Mutating a nanobody against a cAMP receptor protein

The target was a cAMP receptor protein from Stappiaceae.

Target sequence: MPQDQLRPKCLEGSQSVSLPKGATVFRAGDPCRNFYLIESGSVRVDLMNSEGKSILLYRIGANETCVLTTSCLLSHESYSAEAVTESDVTALVIPANEFQARIASSEQFREIVFRSFSSRLTRLMAKVDEVSFASLNSRLAKRLLELAGKRDFVETTHERLAQDLGSAREVIGRKLTDWEKQGLIARHRGSIDILSRPALTVLCGQRD

Starting nanobody, numbered sequentially along the chain: EVQLVESGGGLVQAGGSLRLSCVASGITISNDVLAWYRQPPGNERDWVATIYNDNTNYADSVKGRFTVSRDNAKNTLYLQMNSLEPEDTATYYCWDLNNNIWGQGTLVTVSS

Co-folded model of the target and the binder:
């Protein structure tokens, strides 16, 4: 089954490389020397905090490029994060000077670069939303279990839950709808059945 | 004065062996992604092998016949080529990905 699409003409002449699992593609503080487009495999990008701990920013998969590399090449700055392969990876590699030349001369290349950049920003914003709602998930699950006690149901409303948690009714409603679709709860007029106490208990343990 | 210098190429009969060396100067390659490429006459440059620490990858056409290795004390990358075939005839280049530096190449000719 072809995932074997012919490369766009603006990418012809690019060097292909196969990287083993665990290879460091770039480190925080490195100058940007290459533009990478991942053909297969997965690359993990982590940010190091001031205390030496790292957190996952995002992963780069097939037909994707690194937003930090694009930003670094365009702004002429150093990397702010570290990238490590999580699998064997194949990639196209374009040296920084050739990247600049192609940006200047090829509309097709500009379209590829900026579409990829925009797509990554959209996914990063989705991740920020997910992380923000993780603590609400934990608090909502904990509150439902507290209200239920040993019973398998809670008599409450979306409005009351939102007040309890300092959140908007609409946000609580979306969470409960998602959980109902997953089979964790069932909603009724004025009450919520708890269908999977183990699943809600796992949500209580999620960290900020 | 940062450079990679390949050596060890030459003429060899099919079935023979050669060992290529790539000596780095002006940089330390011990923590870098290093690779071998080859450019057959009249063709584009093709990936051959990559090494990072103890992890290696090979192109299908050379698996089982070629071995990439390095000696950090000598700041040198190696390519051991066994069971050579005429199709292995090419100029071989070493590459340091992290510094984006290529060597000048060494010619390998495999006669039938």

Every structure and every effect on binding described here was predicted computationally, and none was measured.

Mutant 1. L97P and N99D were made in CDR3 of the starting nanobody, the first parent. L97 had rested against target Y36 and formed a backbone hydrogen bond with target N34, while N99 only grazed target R33. The pair was strongly disfavored by the calculation, and no reliable complex emerged. Proline lacks an amide hydrogen and restricts the backbone, so it may have disrupted the bond to N34, although the two mutations were not separated.

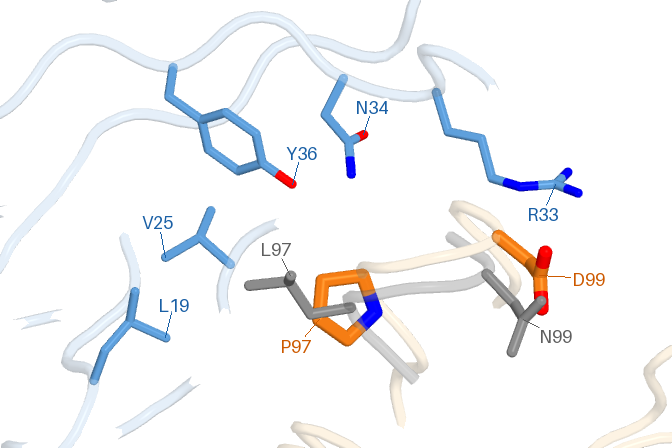
L97P and N99D overlaid on the parent's pose near target R33, N34 and Y36, with old side chains gray, new ones orange and target residues blue. Throughout, dashed lines are the polar contacts of just the one model drawn; some don't hold up in repeat predictions, and the text doesn't count them.

Mutant 2. N57L in CDR2 was combined with L97F in CDR3. N57 had hydrogen-bonded to target S18 and the L19 backbone and touched P20; L97 had contacted target N34 and Y36. This combination was predicted to be highly beneficial and became the parent. L57 lay against target S18, L19, P20 and D88, while F97 lost the bond to N34 but reached target V17, L19, V25 and Y36. Added nonpolar contact probably outweighed the lost hydrogen bonds, though neither mutation could be credited alone.

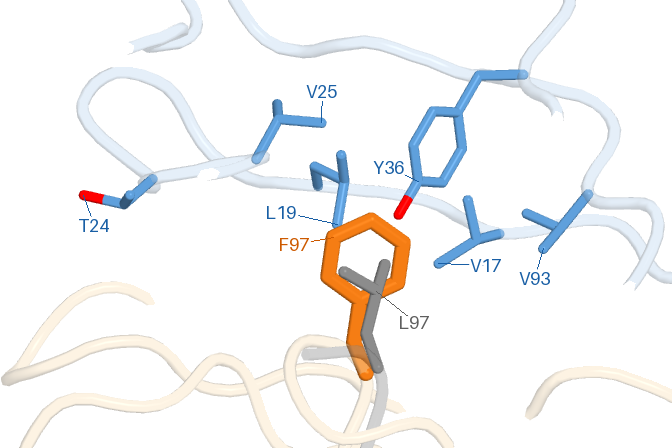
L97F among target V17, L19, V25 and Y36.

Mutant 3. Y52K in CDR2 was paired with N99T in CDR3. Y52 had covered target G22 and A23 and hydrogen-bonded to T24, whereas N99 made only marginal contact with target R33. The result was computed to be very unfavorable, with no trustworthy binding mode. Since Y52 had made far more contact than N99, replacing its flat ring with a flexible, charged chain was the likelier cause.

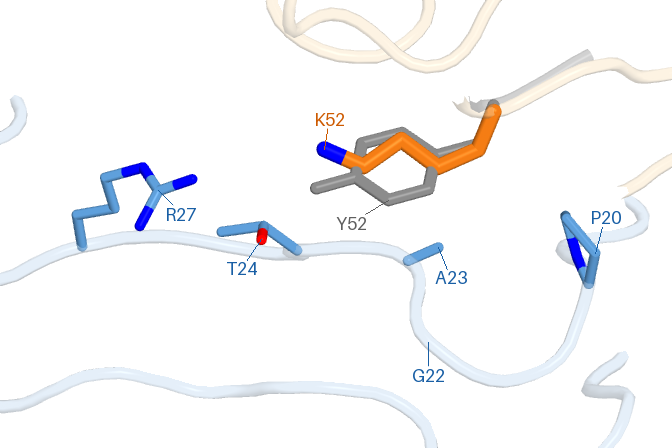
Y52K beside target G22, A23 and T24.

Mutant 4. T50E and Y52I both altered CDR2. T50 had touched target S18 and hydrogen-bonded to its backbone, and Y52 had spanned target G22 to T24. The calculation strongly disfavored this mutant and could not place it with confidence. Glutamate may have been too long and charged for a site against the target strand, and isoleucine offered neither a ring nor a hydroxyl. Either could have been responsible.

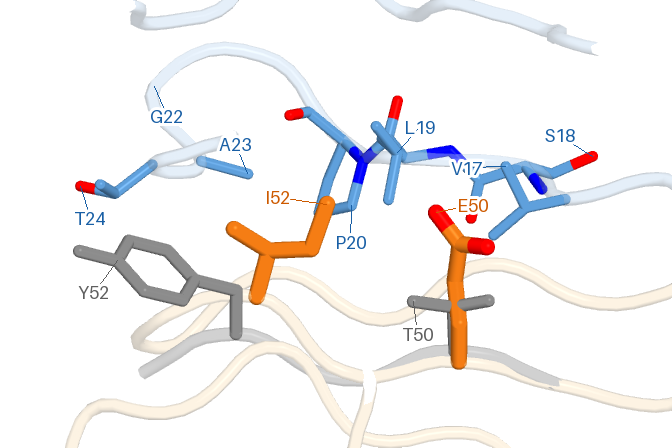
T50E and Y52I overlaid on the parent's pose near target S18, G22, A23 and T24.

Mutant 5. N100L changed a single CDR3 residue, an asparagine that had touched and hydrogen-bonded to target N34. It was predicted to be severely damaging. Leucine contacted target R33 and N34 without the hydrogen bond, and binder W95 lost contact with target V93. Leucine is close to asparagine in size, so the missing polar group was the likely problem.

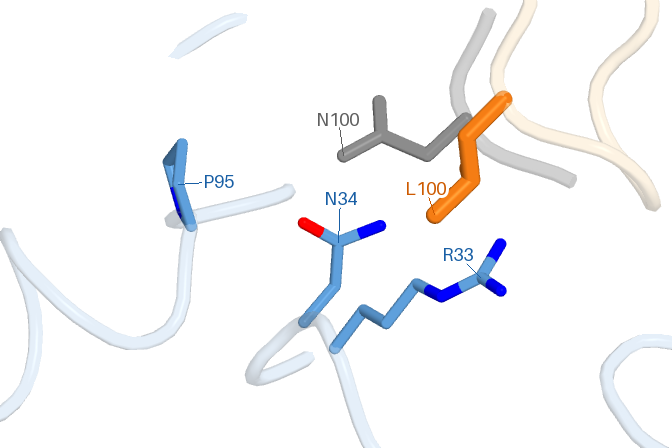
N100L next to target R33 and N34.

Mutant 6. Y52L alone replaced the CDR2 tyrosine that lay over target G22 and A23 and bonded to T24. The mutation was computed to be highly unfavorable, leaving no dependable model of the complex. This isolated the importance of position 52, where hydrophobicity was apparently not enough. Whether the ring or its hydroxyl mattered more remained unresolved.

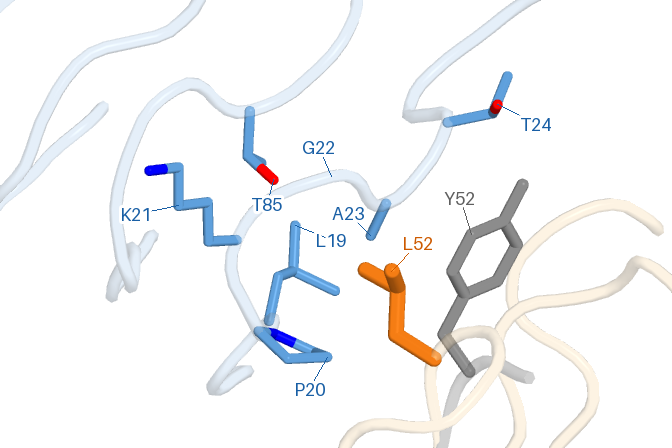
Y52L overlaid on the parent's pose near target G22, A23 and T24.

Mutant 7. L57V in CDR2 accompanied N98W in CDR3. L57 had contacted target S18, L19, P20 and D88, and N98 had hydrogen-bonded to the target T24 backbone. Together they were predicted to be deleterious. Valine kept the same neighbors, and tryptophan kept the bond while adding contact with target T24 and R27. However, binder N31 lost its bond to target R27, and binder V33 and T50 lost contacts with target L19 and S18, respectively. The bulky indole may have displaced its neighbors, or valine may have filled its site less well.

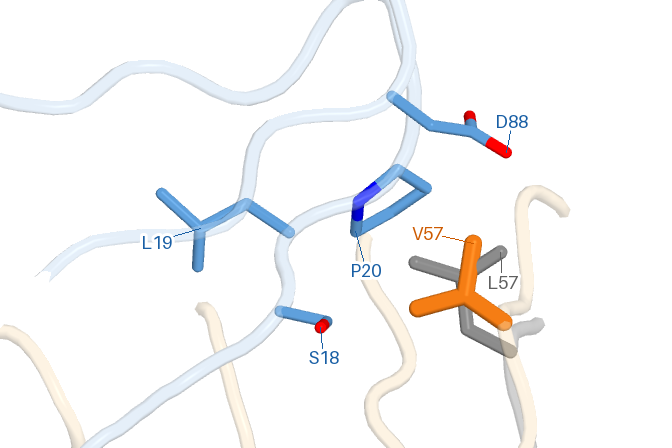
L57V against target S18, L19, P20 and D88.

Mutant 8. Y52L was combined with N98I, changing the CDR2 tyrosine over target G22 to T24 and the CDR3 asparagine bonded to the target T24 backbone. The predicted effect was severely deleterious, and no convincing complex was found. Because Y52L had done the same alone, little could be learned about isoleucine at 98 except that it offered no rescue.

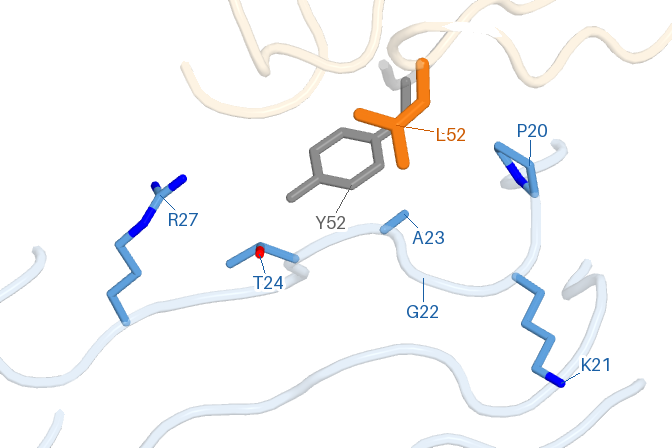
Y52L near target G22, A23 and T24.

Mutant 9. F97L restored the original CDR3 leucine, and N98Q lengthened its neighbor. F97 had touched target V17, L19, V25 and Y36, while N98 bonded to the target T24 backbone. The calculation favored this mutant, which became the parent. L97 kept contact with Y36 and recovered the backbone bond to target N34, and Q98 bonded to the backbones of both T24 and V25. Better hydrogen bonding plausibly compensated for the smaller nonpolar surface, though the individual contributions were unknown. The earlier gain evidently did not depend on keeping F97.

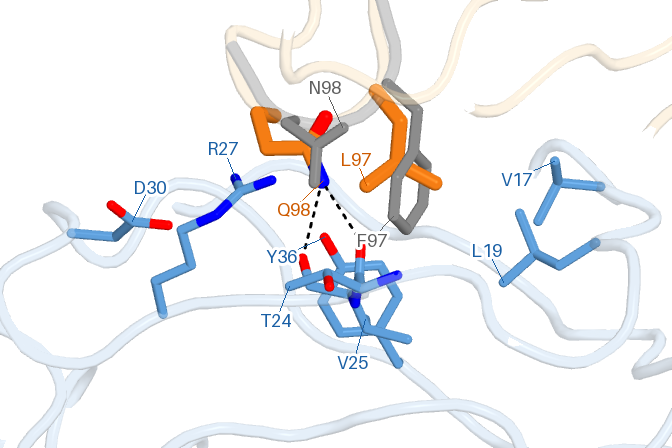
F97L and N98Q near target V17, L19, T24, V25 and Y36.

Mutant 10. Y52V and L57M were introduced in CDR2. In this parent, Y52 covered target G22, A23 and T24 and hydrogen-bonded to T24 and R27, while L57 lay against target S18, L19, P20 and D88. The pair was computed to be strongly unfavorable. Methionine retained all of leucine's neighbors, but valine touched only target P20 and A23 and formed no hydrogen bonds. This pointed toward the loss of tyrosine, without excluding a cost from methionine.

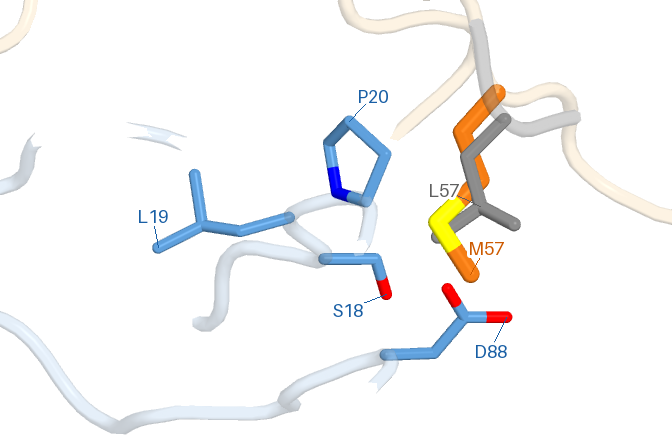
L57M beside target S18, L19, P20 and D88.

Mutant 11. Y52V was next paired with Q98Y in CDR3. Y52 had engaged target G22 to T24 and R27, and Q98 had bonded to the target T24 and V25 backbones. This mutant was disfavored by the calculation. V52 again reached only P20 and A23, while Y98 kept the T24 bond and leaned on V25 without bonding to it. Binder V33, L97 and N100 gained contacts with target L19, V93 and P95, respectively, which may have softened the loss of the CDR2 tyrosine.

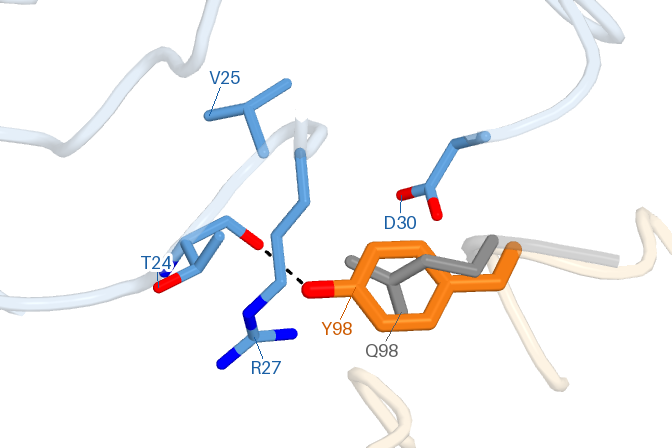
Q98Y near target T24, V25 and R27.

Mutant 12. L57A shortened the CDR2 side chain that contacted target S18, L19, P20 and D88. On its own, it was predicted to be highly damaging. Alanine retained only a glancing contact with P20. Position 57 therefore seemed to need enough bulk to cover this patch, which supported a role for leucine in the gain seen with mutant 2.

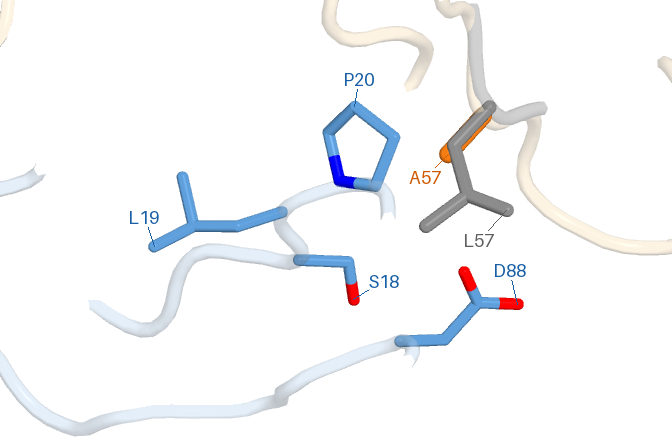
L57A facing target S18, L19, P20 and D88.

Mutant 13. N31G removed the side chain of a CDR1 residue whose backbone hydrogen-bonded to target R27. The change was computed to be unfavorable. Glycine preserved that bond, but binder Q98 lost its bond to the target V25 backbone. The local contacts did not explain the result, although a more flexible CDR1 might have unsettled the nearby CDR3.

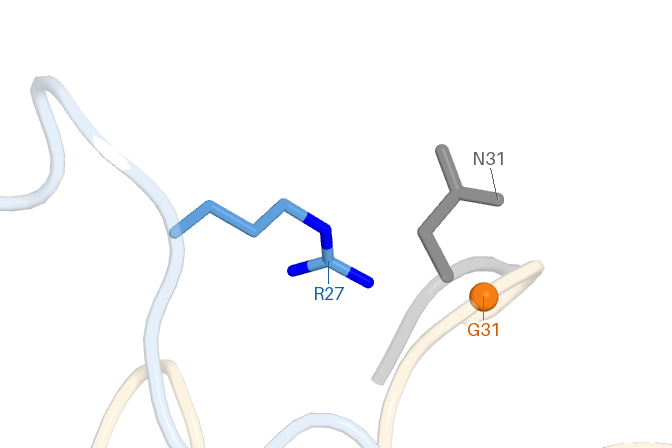
N31G next to target R27.

Mutant 14. Y52K and L57M were combined in CDR2, replacing the tyrosine at target G22 to T24 and R27 and the leucine at target S18 to P20 and D88. The calculation heavily disfavored the pair and gave no credible binding orientation. Lysine at 52 had now produced this result with two different partners, suggesting that it was the main cause.

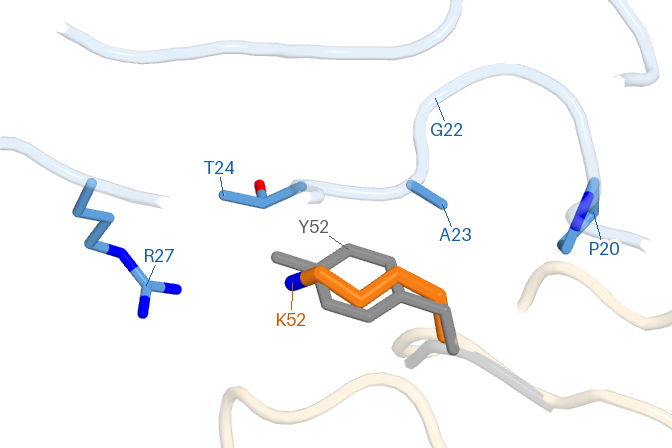
Y52K near target G22, A23, T24 and R27.

Mutant 15. N100S altered the CDR3 asparagine that touched and hydrogen-bonded to target N34. This single mutation was predicted to be advantageous and was carried forward into the parent. Serine kept a hydrogen bond to N34 and added contact with target R33. Leucine had also reached R33, but without bonding to N34, so the benefit probably came from preserving that bond with a smaller, more easily accommodated side chain.

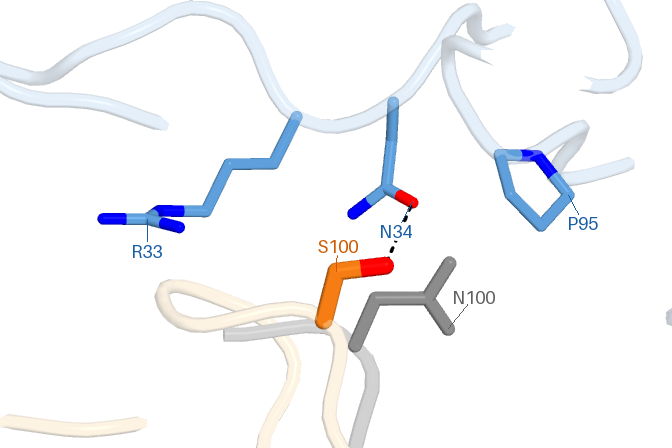
N100S beside target R33 and N34.

Mutant 16. D32E in CDR1 was joined with Y52R in CDR2. D32 had no persistent contact with the target, whereas Y52 covered target G22, A23 and T24 and bonded to T24. A strongly deleterious effect was predicted, and the nanobody could not be positioned reliably. Arginine, despite its planar end and hydrogen-bond donors, probably could not stand in for tyrosine. The effect of D32E alone was unknown.

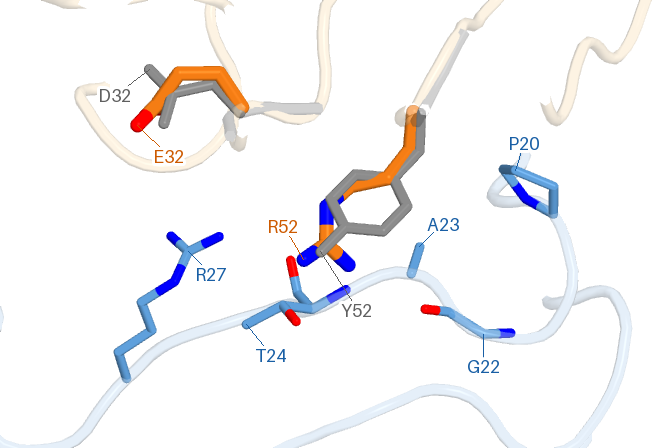
D32E and Y52R overlaid on the parent's pose near target G22, A23, T24 and R27.

Mutant 17. N55F in CDR2 was made with N99D in CDR3. N55 had touched target P20 and hydrogen-bonded to the K21 backbone, while N99 just brushed target R33. The mutant was computed to be very unfavorable. F55 stayed against P20 but lost the K21 bond. D99 formed a salt bridge with R33, yet binder Q98 lost both bonds to the target backbone and binder S100 lost contact with R33. The new ion pair may have pulled CDR3 out of position, and it apparently could not offset the lost hydrogen bonds.

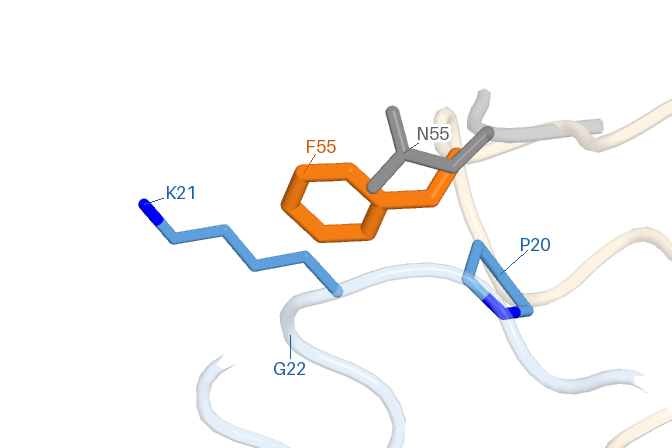
N55F near target P20, K21 and G22.

Mutant 18. W95L and N99Q were made in CDR3. W95 had rested on target V17 and V93, and N99 had only skimmed target R33. The pair was predicted to be neutral, and the parent was retained. L95 made no consistent target contact, and Q99 remained peripheral. Binder L97 now reached target V93, while binder V33 and T50 gained contacts with target L19 and S18, respectively, perhaps compensating for the missing indole.

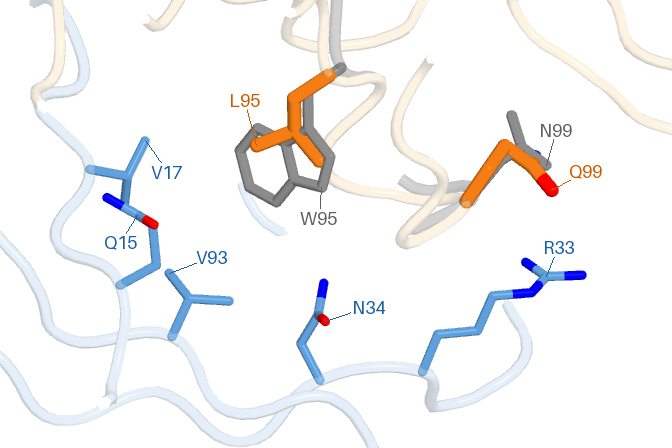
W95L and N99Q near target V17, R33 and V93.

The best design overall was mutant 15, carrying N57L, N98Q and N100S. It was strongly favored over the starting nanobody by the calculation, and its interface was predicted with confidence.

Final sequence: EVQLVESGGGLVQAGGSLRLSCVASGITISNDVLAWYRQPPGNERDWVATIYNDNTLYADSVKGRFTVSRDNAKNTLYLQMNSLEPEDTATYYCWDLQNSIWGQGTLVTVSS

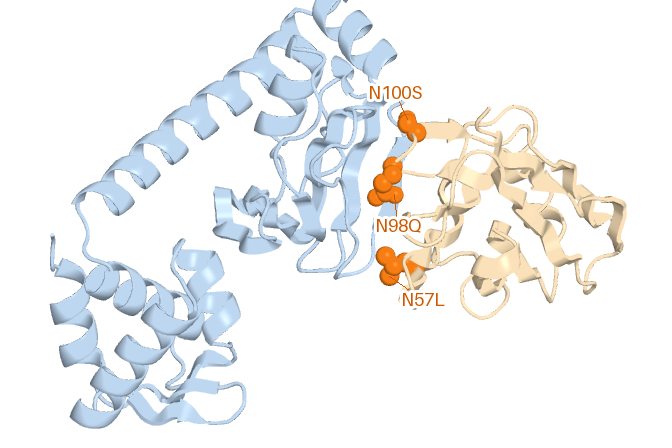
The final complex, with the target pale blue, the binder pale orange and the side chains changed by N57L, N98Q and N100S as orange spheres.

The predictions favored a binder that covered the target's strand and loop from S16 to V25 while hydrogen-bonding to their exposed backbone. In CDR2, they favored tyrosine at 52 over target G22 to T24 and a sizeable nonpolar residue, leucine, at 57 against target S18 to P20 and D88. Binder T50 and N55 supplied bonds to the target S18 and K21 backbones. Binder N31 bonded to target R27, and framework Y37, W47 and W102 met target S16, S18 and Q15, although these framework positions were never varied.

In CDR3, the preferred combination was leucine at 97 against target V25 and Y36 with its backbone bonded to N34, glutamine at 98 bonding to the target T24 and V25 backbones, and a small polar serine at 100 bonding to target N34. Binder W95 appeared replaceable, at least alongside N99Q.

The calculations argued against replacing Y52 with aliphatic or basic residues, and against alanine at 57, leucine at 100 and glycine at 31. Proline at 97, glutamate at 50, phenylalanine at 55, aromatic residues at 98 and aspartate at 99 appeared only in disfavored double mutants, so the case against each was less certain.